Q: What surface of the target does this nanobody cover?

A: It covers a group of strands and their adjoining loops on a Ras association domain-containing protein from Obtectomera. Both the structures and the verdicts on binding here come from computation, not measurement.

Q: Here is the target: MIVRVWCESGAGWAPTHVPVTPHTSCRDVLDCCREPGDEPCLLFSVHPTHGVHVLRDTELPLEVASALGPEVQFVLKYIDGEYK

And the starting nanobody: EVQLVESGGGLVQPGGSLRLSCAASRFSPNVQLMYWVRQAPGKGLEWVSEIQVKGGGTKYPDSVKGRFTISRDNAKNTLYLQMNSLRPEDTAVYYCAALEVPNLRNPFEDIKVYRGQGTLVTVSS

Predicted starting complex, target first:
Amino acid sequence: MIVRVWCESGAGWAPTHVPVTPHTSCRDVLDCCREPGDEPCLLFSVHPTHGVHVLRDTELPLEVASALGPEVQFVLKYIDGEYK
Amino acid sequence: EVQLVESGGGLVQPGGSLRLSCAASRFSPNVQLMYWVRQAPGKGLEWVSEIQVKGGGTKYPDSVKGRFTISRDNAKNTLYLQMNSLRPEDTAVYYCAALEVPNLRNPFEDIKVYRGQGTLVTVSS
Repeated sequence: MIVRVWCESGAGWAPTHVPVTPHTSCRDVLDCCREPGDEPCLLFSVHPTHGVHVLRDTELPLEVASALGPEVQFVLKYIDGEYK
Repeated sequence: EVQLVESGGGLVQPGGSLRLSCAASRFSPNVQLMYWVRQAPGKGLEWVSEIQVKGGGTKYPDSVKGRFTISRDNAKNTLYLQMNSLRPEDTAVYYCAALEVPNLRNPFEDIKVYRGQGTLVTVSS
């Protein structure tokens, strides 16, 4: 199973495709997608009608995608306003 | 542009309570989410609460559920975090944040995070 995550970078935004299992957590996905370092970042779900939510470390991205449907997008954003 | 200023941090004994405030300088109609995060010394960032700007829906991680309550005062453009039954492990710098998403169908192009400078909460005897 593949989850697409839009990741912030200095050149803009690019998708990262993360292989996941039903047991893969949002923390695992965030750690896979983030650049090396200590800059704080969060993983968000964005949906046109369900809105925007912070994904908890323990949430399962496959369950989130199943619940919200195909229009959900996953976004990794650095919250310090800095990019590496 | 949204500017956020936190206040209300301090030293409190275990079992005590604190109320954090986050004053916003302006309201942006495209802010979709406001939230609190914290960072304990030597640890990564932990999300501790969110509130949907539309509808007021709230969420909490299990670590704080039942003890922390997020709320907004729309008239004052102020976000609050009520923290009860505080524990030493709640010691951290607490940041409020706002997520501006002008286009929910293509969020990555114009998504912006506004974050305050943080307020220190120390829970210690």

Numbering runs sequentially along each chain. The first variant has Tyr35→Lys and Asn106→Thr. In CDR1, Tyr35 rests on target Leu42, Phe44 and Val54; in CDR3, Asn106 grazes target Gln73. Is this bad news for binding?

A: Yes, predicted binding suffers badly, and no reliable pose emerges. A charge on that hydrophobic patch is a likely cause, though the edits are not separated.

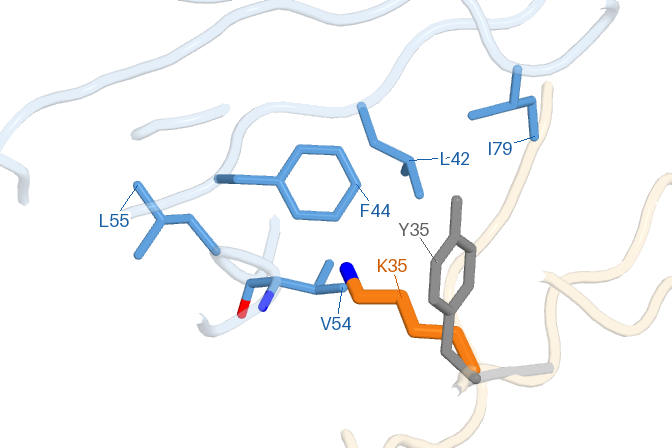
Tyr35→Lys laid onto the earlier pose, with the old side chain gray, the new one orange, and target Leu42, Phe44 and Val54 blue. Only one of the repeated predictions is pictured each time, with dashes for its possible hydrogen bonds; a bond that most other predictions lack is treated as absent in the text.

Q: Val101 in CDR3 touches target Val52. Does Val101→Tyr gain or lose affinity against the baseline, the best design so far?

A: It loses predicted affinity. Tyrosine meets target Val46 instead, and binder Arg105 and Pro107 let go of target Gln73. The ring probably displaces the loop.

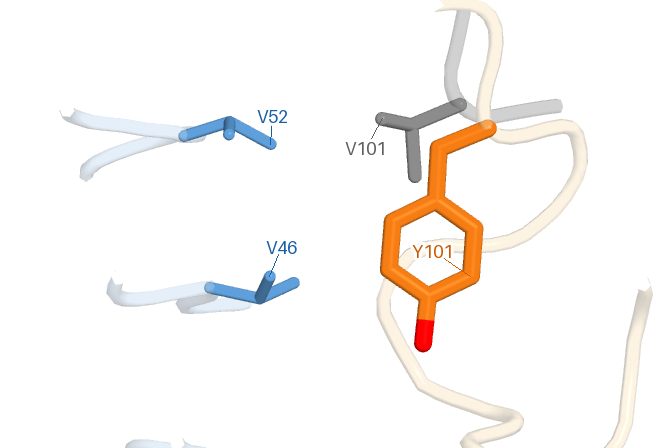
Val101→Tyr beside target Val46 and Val52.

Q: Take Val101→Ile with Phe108→Pro. Phe108, also in CDR3, lies against target Trp6 and Trp13, with a backbone hydrogen bond to the latter. What happens to binding?

A: Predicted binding increases, and both edits enter the baseline. Isoleucine spans target Val46 and Val52, while proline keeps the phenylalanine's contacts. Fuller packing or a stiffer loop could be responsible.

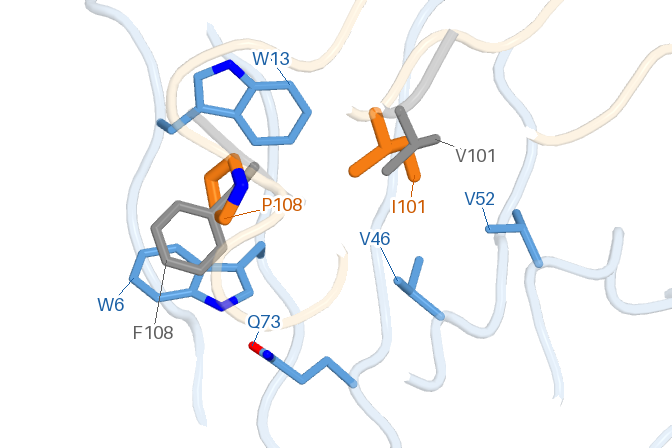
Phe108→Pro and Val101→Ile with target Trp6, Trp13, Val46 and Val52.

Q: Pro108 now meets those tryptophans, and CDR3's Val113 touches target Lys77. With Pro108→Val and Val113→Trp, is the binder less sticky?

A: Yes, much less, by prediction. The pose changes, putting Val108 on target Phe44 and Val52, and Trp113 around target Val46 and Pro48. Perhaps the original arrangement needs the proline or cannot house tryptophan.

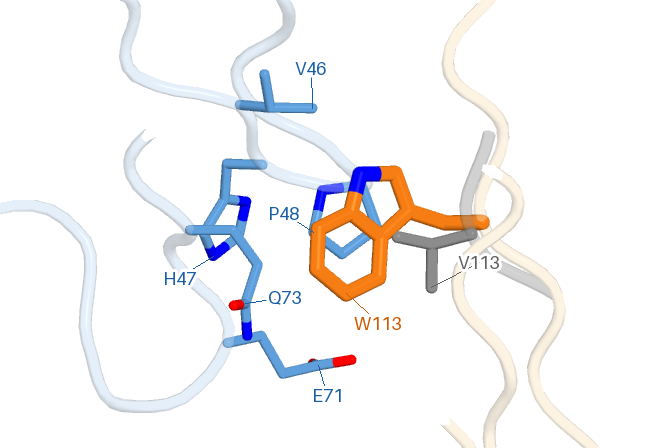
Val113→Trp near target Val46, His47, Pro48 and Gln73, with the old binder laid onto the new pose.

Q: In CDR1, Leu33 covers target Phe44 and Val52, and Tyr35 covers target Leu42 and Phe44. True or false: Leu33→Gly with Tyr35→Glu binds less well than the baseline.

A: True, predicted binding is far weaker, with no dependable pose. Removing one side chain and charging the other probably ruins the hydrophobic fit.

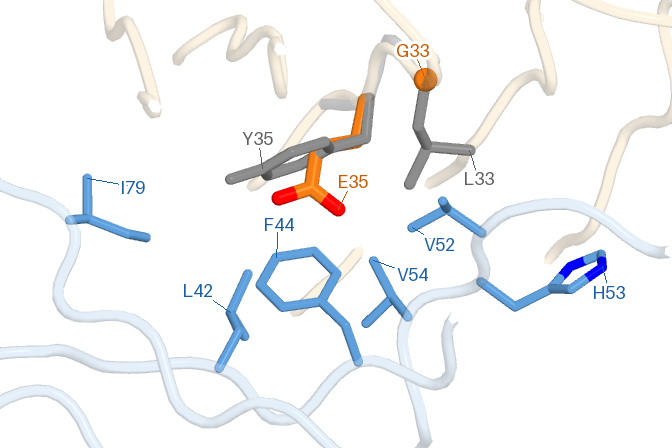
Tyr35→Glu and Leu33→Gly laid onto the earlier pose, by target Leu42, Phe44 and Val52.

Q: Pro107 in CDR3 nestles against target Val46, Gln73 and Val75. Does Pro107→Asn, together with Tyr35→Ala, sacrifice binding strength?

A: Yes, a great deal of computed strength is lost. Neither new residue holds a steady contact, and binder Leu33 leaves target Phe44. Lost nonpolar packing at either site could explain it.

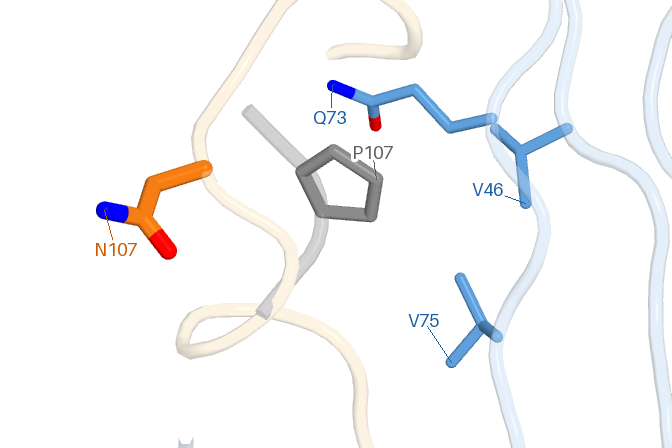
Pro107→Asn with target Val46, Gln73 and Val75.

Q: CDR3's Leu104 touches target Val46 and Pro48. Its neighbour Arg105 touches Pro48 too, with a salt bridge to target Glu71 and a backbone hydrogen bond to target Gln73. Are Leu104→Asn and Arg105→Glu bad news?

A: Yes, modelled binding suffers severely, and the binder's placement becomes uncertain. The pair plausibly removes an oily contact while setting acid against acid.

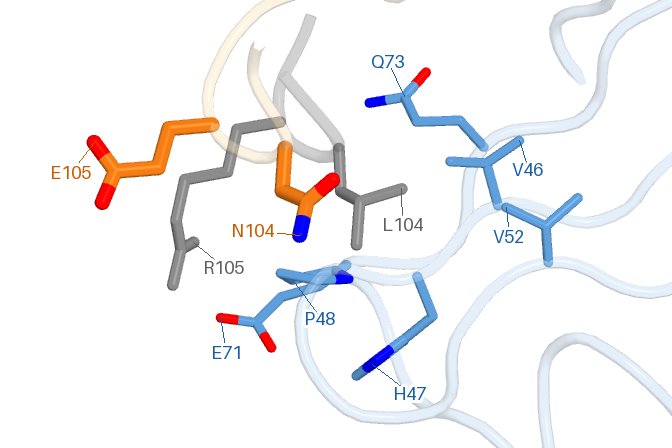
Leu104→Asn and Arg105→Glu near target Val46, Pro48 and Glu71.

Q: Back at the proline on target Val46, Gln73 and Val75, does Pro107→Lys alone gain or lose affinity?

A: It loses predicted affinity heavily. Lysine finds no lasting partner, and binder Ile101 comes off both its target valines. The compact ring seems to supply both packing and loop shape.

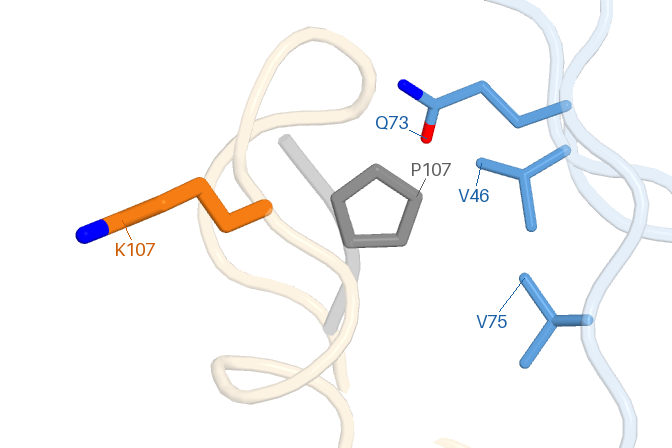
Pro107→Lys with target Val46, Gln73 and Val75.

Q: Ile101 spans target Val46 and Val52, and Arg105 pairs with target Glu71. What happens with Ile101→Phe and Arg105→Leu?

A: Computed binding decreases. Phenylalanine keeps only target Val46, leucine keeps only target Pro48, and binder Pro107 loses its packing. This echoes tyrosine at 101, though the missing salt bridge may also matter.

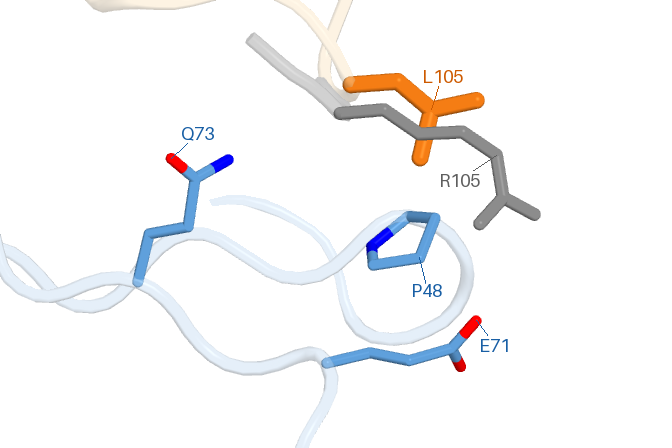
Arg105→Leu beside target Pro48, Glu71 and Gln73.

Q: In CDR3, Pro108 and Ile111 both touch target Trp13. Do Pro108→Ala and Ile111→Trp make the binder less sticky?

A: Yes, it is predicted to be less sticky. Alanine preserves the proline's contacts, and tryptophan reaches target Phe44, Val46, Val75 and Lys77, but binder Ile101 loses that valine. Crowding or a looser loop may outweigh the added contacts.

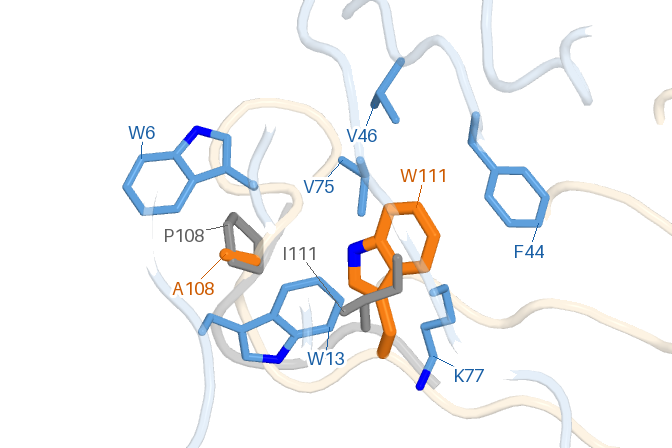
Ile111→Trp and Pro108→Ala among target Trp6, Trp13, Phe44, Val46, Val75 and Lys77.

Q: Glu50 in CDR2 hydrogen-bonds to target His53 and the backbone of target Val54. True or false: Glu50→Asp with Arg105→Glu falls short of the baseline.

A: True, it is expected to bind less well. Aspartate only brushes target Val54, apparently too short for those bonds, and Glu105 retains just target Pro48. Either loss could contribute.

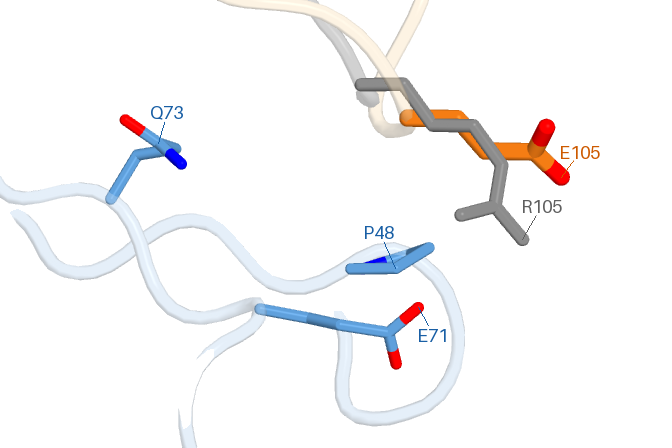
Arg105→Glu beside target Pro48, Glu71 and Gln73.

Q: At the same two positions, does Glu50→Asp with Arg105→Leu sacrifice strength?

A: Yes, predicted strength drops. Leucine keeps target Pro48 and the backbone bond to target Gln73, but the salt bridge and Glu50's bonds are gone. So repulsion at 105 is probably not the whole explanation for the previous variant.

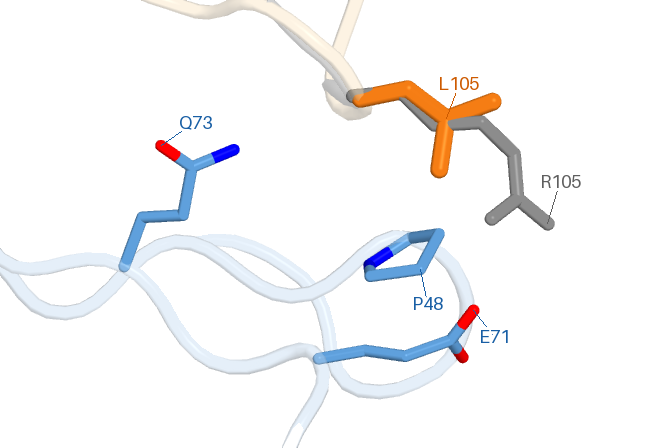
Arg105→Leu with target Pro48, Glu71 and Gln73.

Q: Is Glu50→Ile alone, facing target His53 and Val54, bad news?

A: Yes, modelled binding suffers. Isoleucine settles on target Leu42 and Val54, the pose shifts, and binder Tyr35 loses its packing. Nonpolar contact seems a poor substitute for the glutamate's hydrogen bonds.

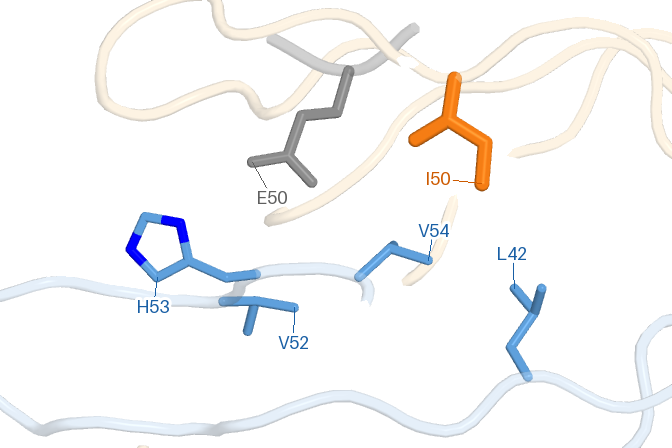
Glu50→Ile near target Leu42, His53 and Val54.

Q: Val113 leans on target Lys77. Does Val113→Ser gain or lose affinity?

A: It gains predicted affinity and becomes the baseline. Serine still touches that lysine. Binder Gln52 adds a hydrogen bond to the backbone of target His50, while binder Pro108 loses its bond to target Trp13. A small polar group may suit the charged neighbour, though the contacts give no clear explanation.

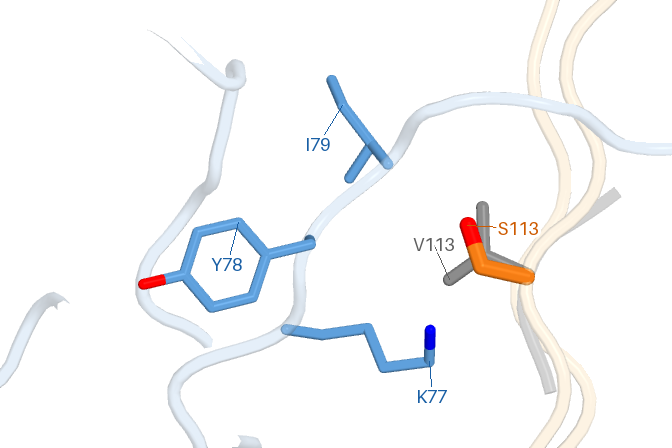
Val113→Ser beside target Lys77, Tyr78 and Ile79.

Q: Asp110 in CDR3 has no steady target contact, and Ser113 touches target Lys77. What happens with Asp110→Gly and Ser113→Asp?

A: Predicted binding increases, and both edits join the baseline. Asp113 touches target Lys77 and Ile79, glycine has no steady partner, and binder Arg115 loses its salt bridge to target Asp80. The lysine may attract the new acid, although no salt bridge appears, or glycine may relax the loop.

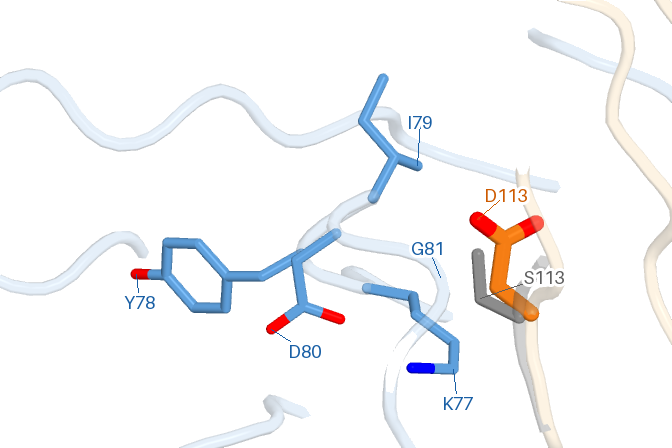
Ser113→Asp near target Lys77, Ile79 and Asp80.

Q: CDR2's Lys59 bonds to the backbone of target Val54, lies against target Arg56 and forms a salt bridge with target Glu59. Leu104 touches target Val46 and Pro48. With Lys59→Asn and Leu104→Tyr, is the binder less sticky?

A: Yes, less sticky in the prediction. Asparagine holds no steady contact. Tyrosine adds target His47 and binder Asp113 pairs with target Lys77, but binder Arg105 loses target Pro48 and Glu71. The broken salt bridges probably outweigh the gains.

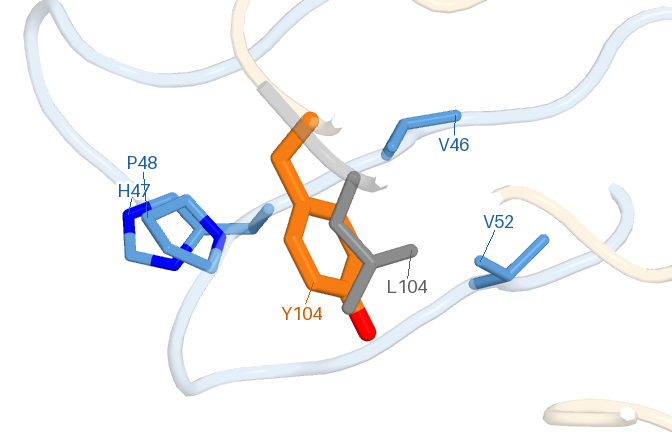
Leu104→Tyr with target Val46, His47 and Pro48.

Q: Which design comes out best overall?

A: The one carrying Val101→Ile, Phe108→Pro, Asp110→Gly and Val113→Asp. It has a confidently modelled interface and is predicted to bind far better than the start.

Its sequence is: EVQLVESGGGLVQPGGSLRLSCAASRFSPNVQLMYWVRQAPGKGLEWVSEIQVKGGGTKYPDSVKGRFTISRDNAKNTLYLQMNSLRPEDTAVYYCAALEIPNLRNPPEGIKDYRGQGTLVTVSS

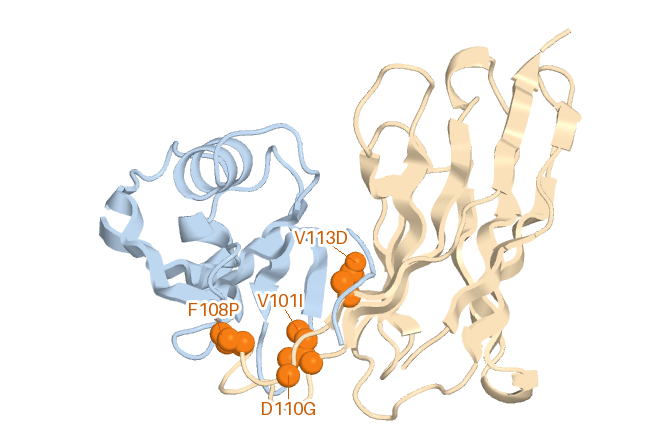
The final complex, with the target pale blue, the binder pale orange and side chains that differ from the start as orange spheres.

Q: So what does this target want from a binder?

A: The predictions favor hydrophobic cover from binder Leu33 and Tyr35 over target Leu42, Phe44 and Val52, and from binder Ile101, Leu104 and Pro107 around target Val46. Binder Pro108 and Ile111 lie on target Trp13. They also favor polar anchors: Glu50 reaching target His53 and Val54, Lys59 and Arg105 pairing with target glutamates, and a small polar or acidic residue at 113 beside target Lys77.

They disfavor aromatics at binder position 101, shortening Glu50 or making it nonpolar, and replacing Pro107 with a polar side chain. Variants that lose Tyr35 or Arg105, or put tryptophan at 111 or 113, also fare worse, though that evidence comes only from paired edits.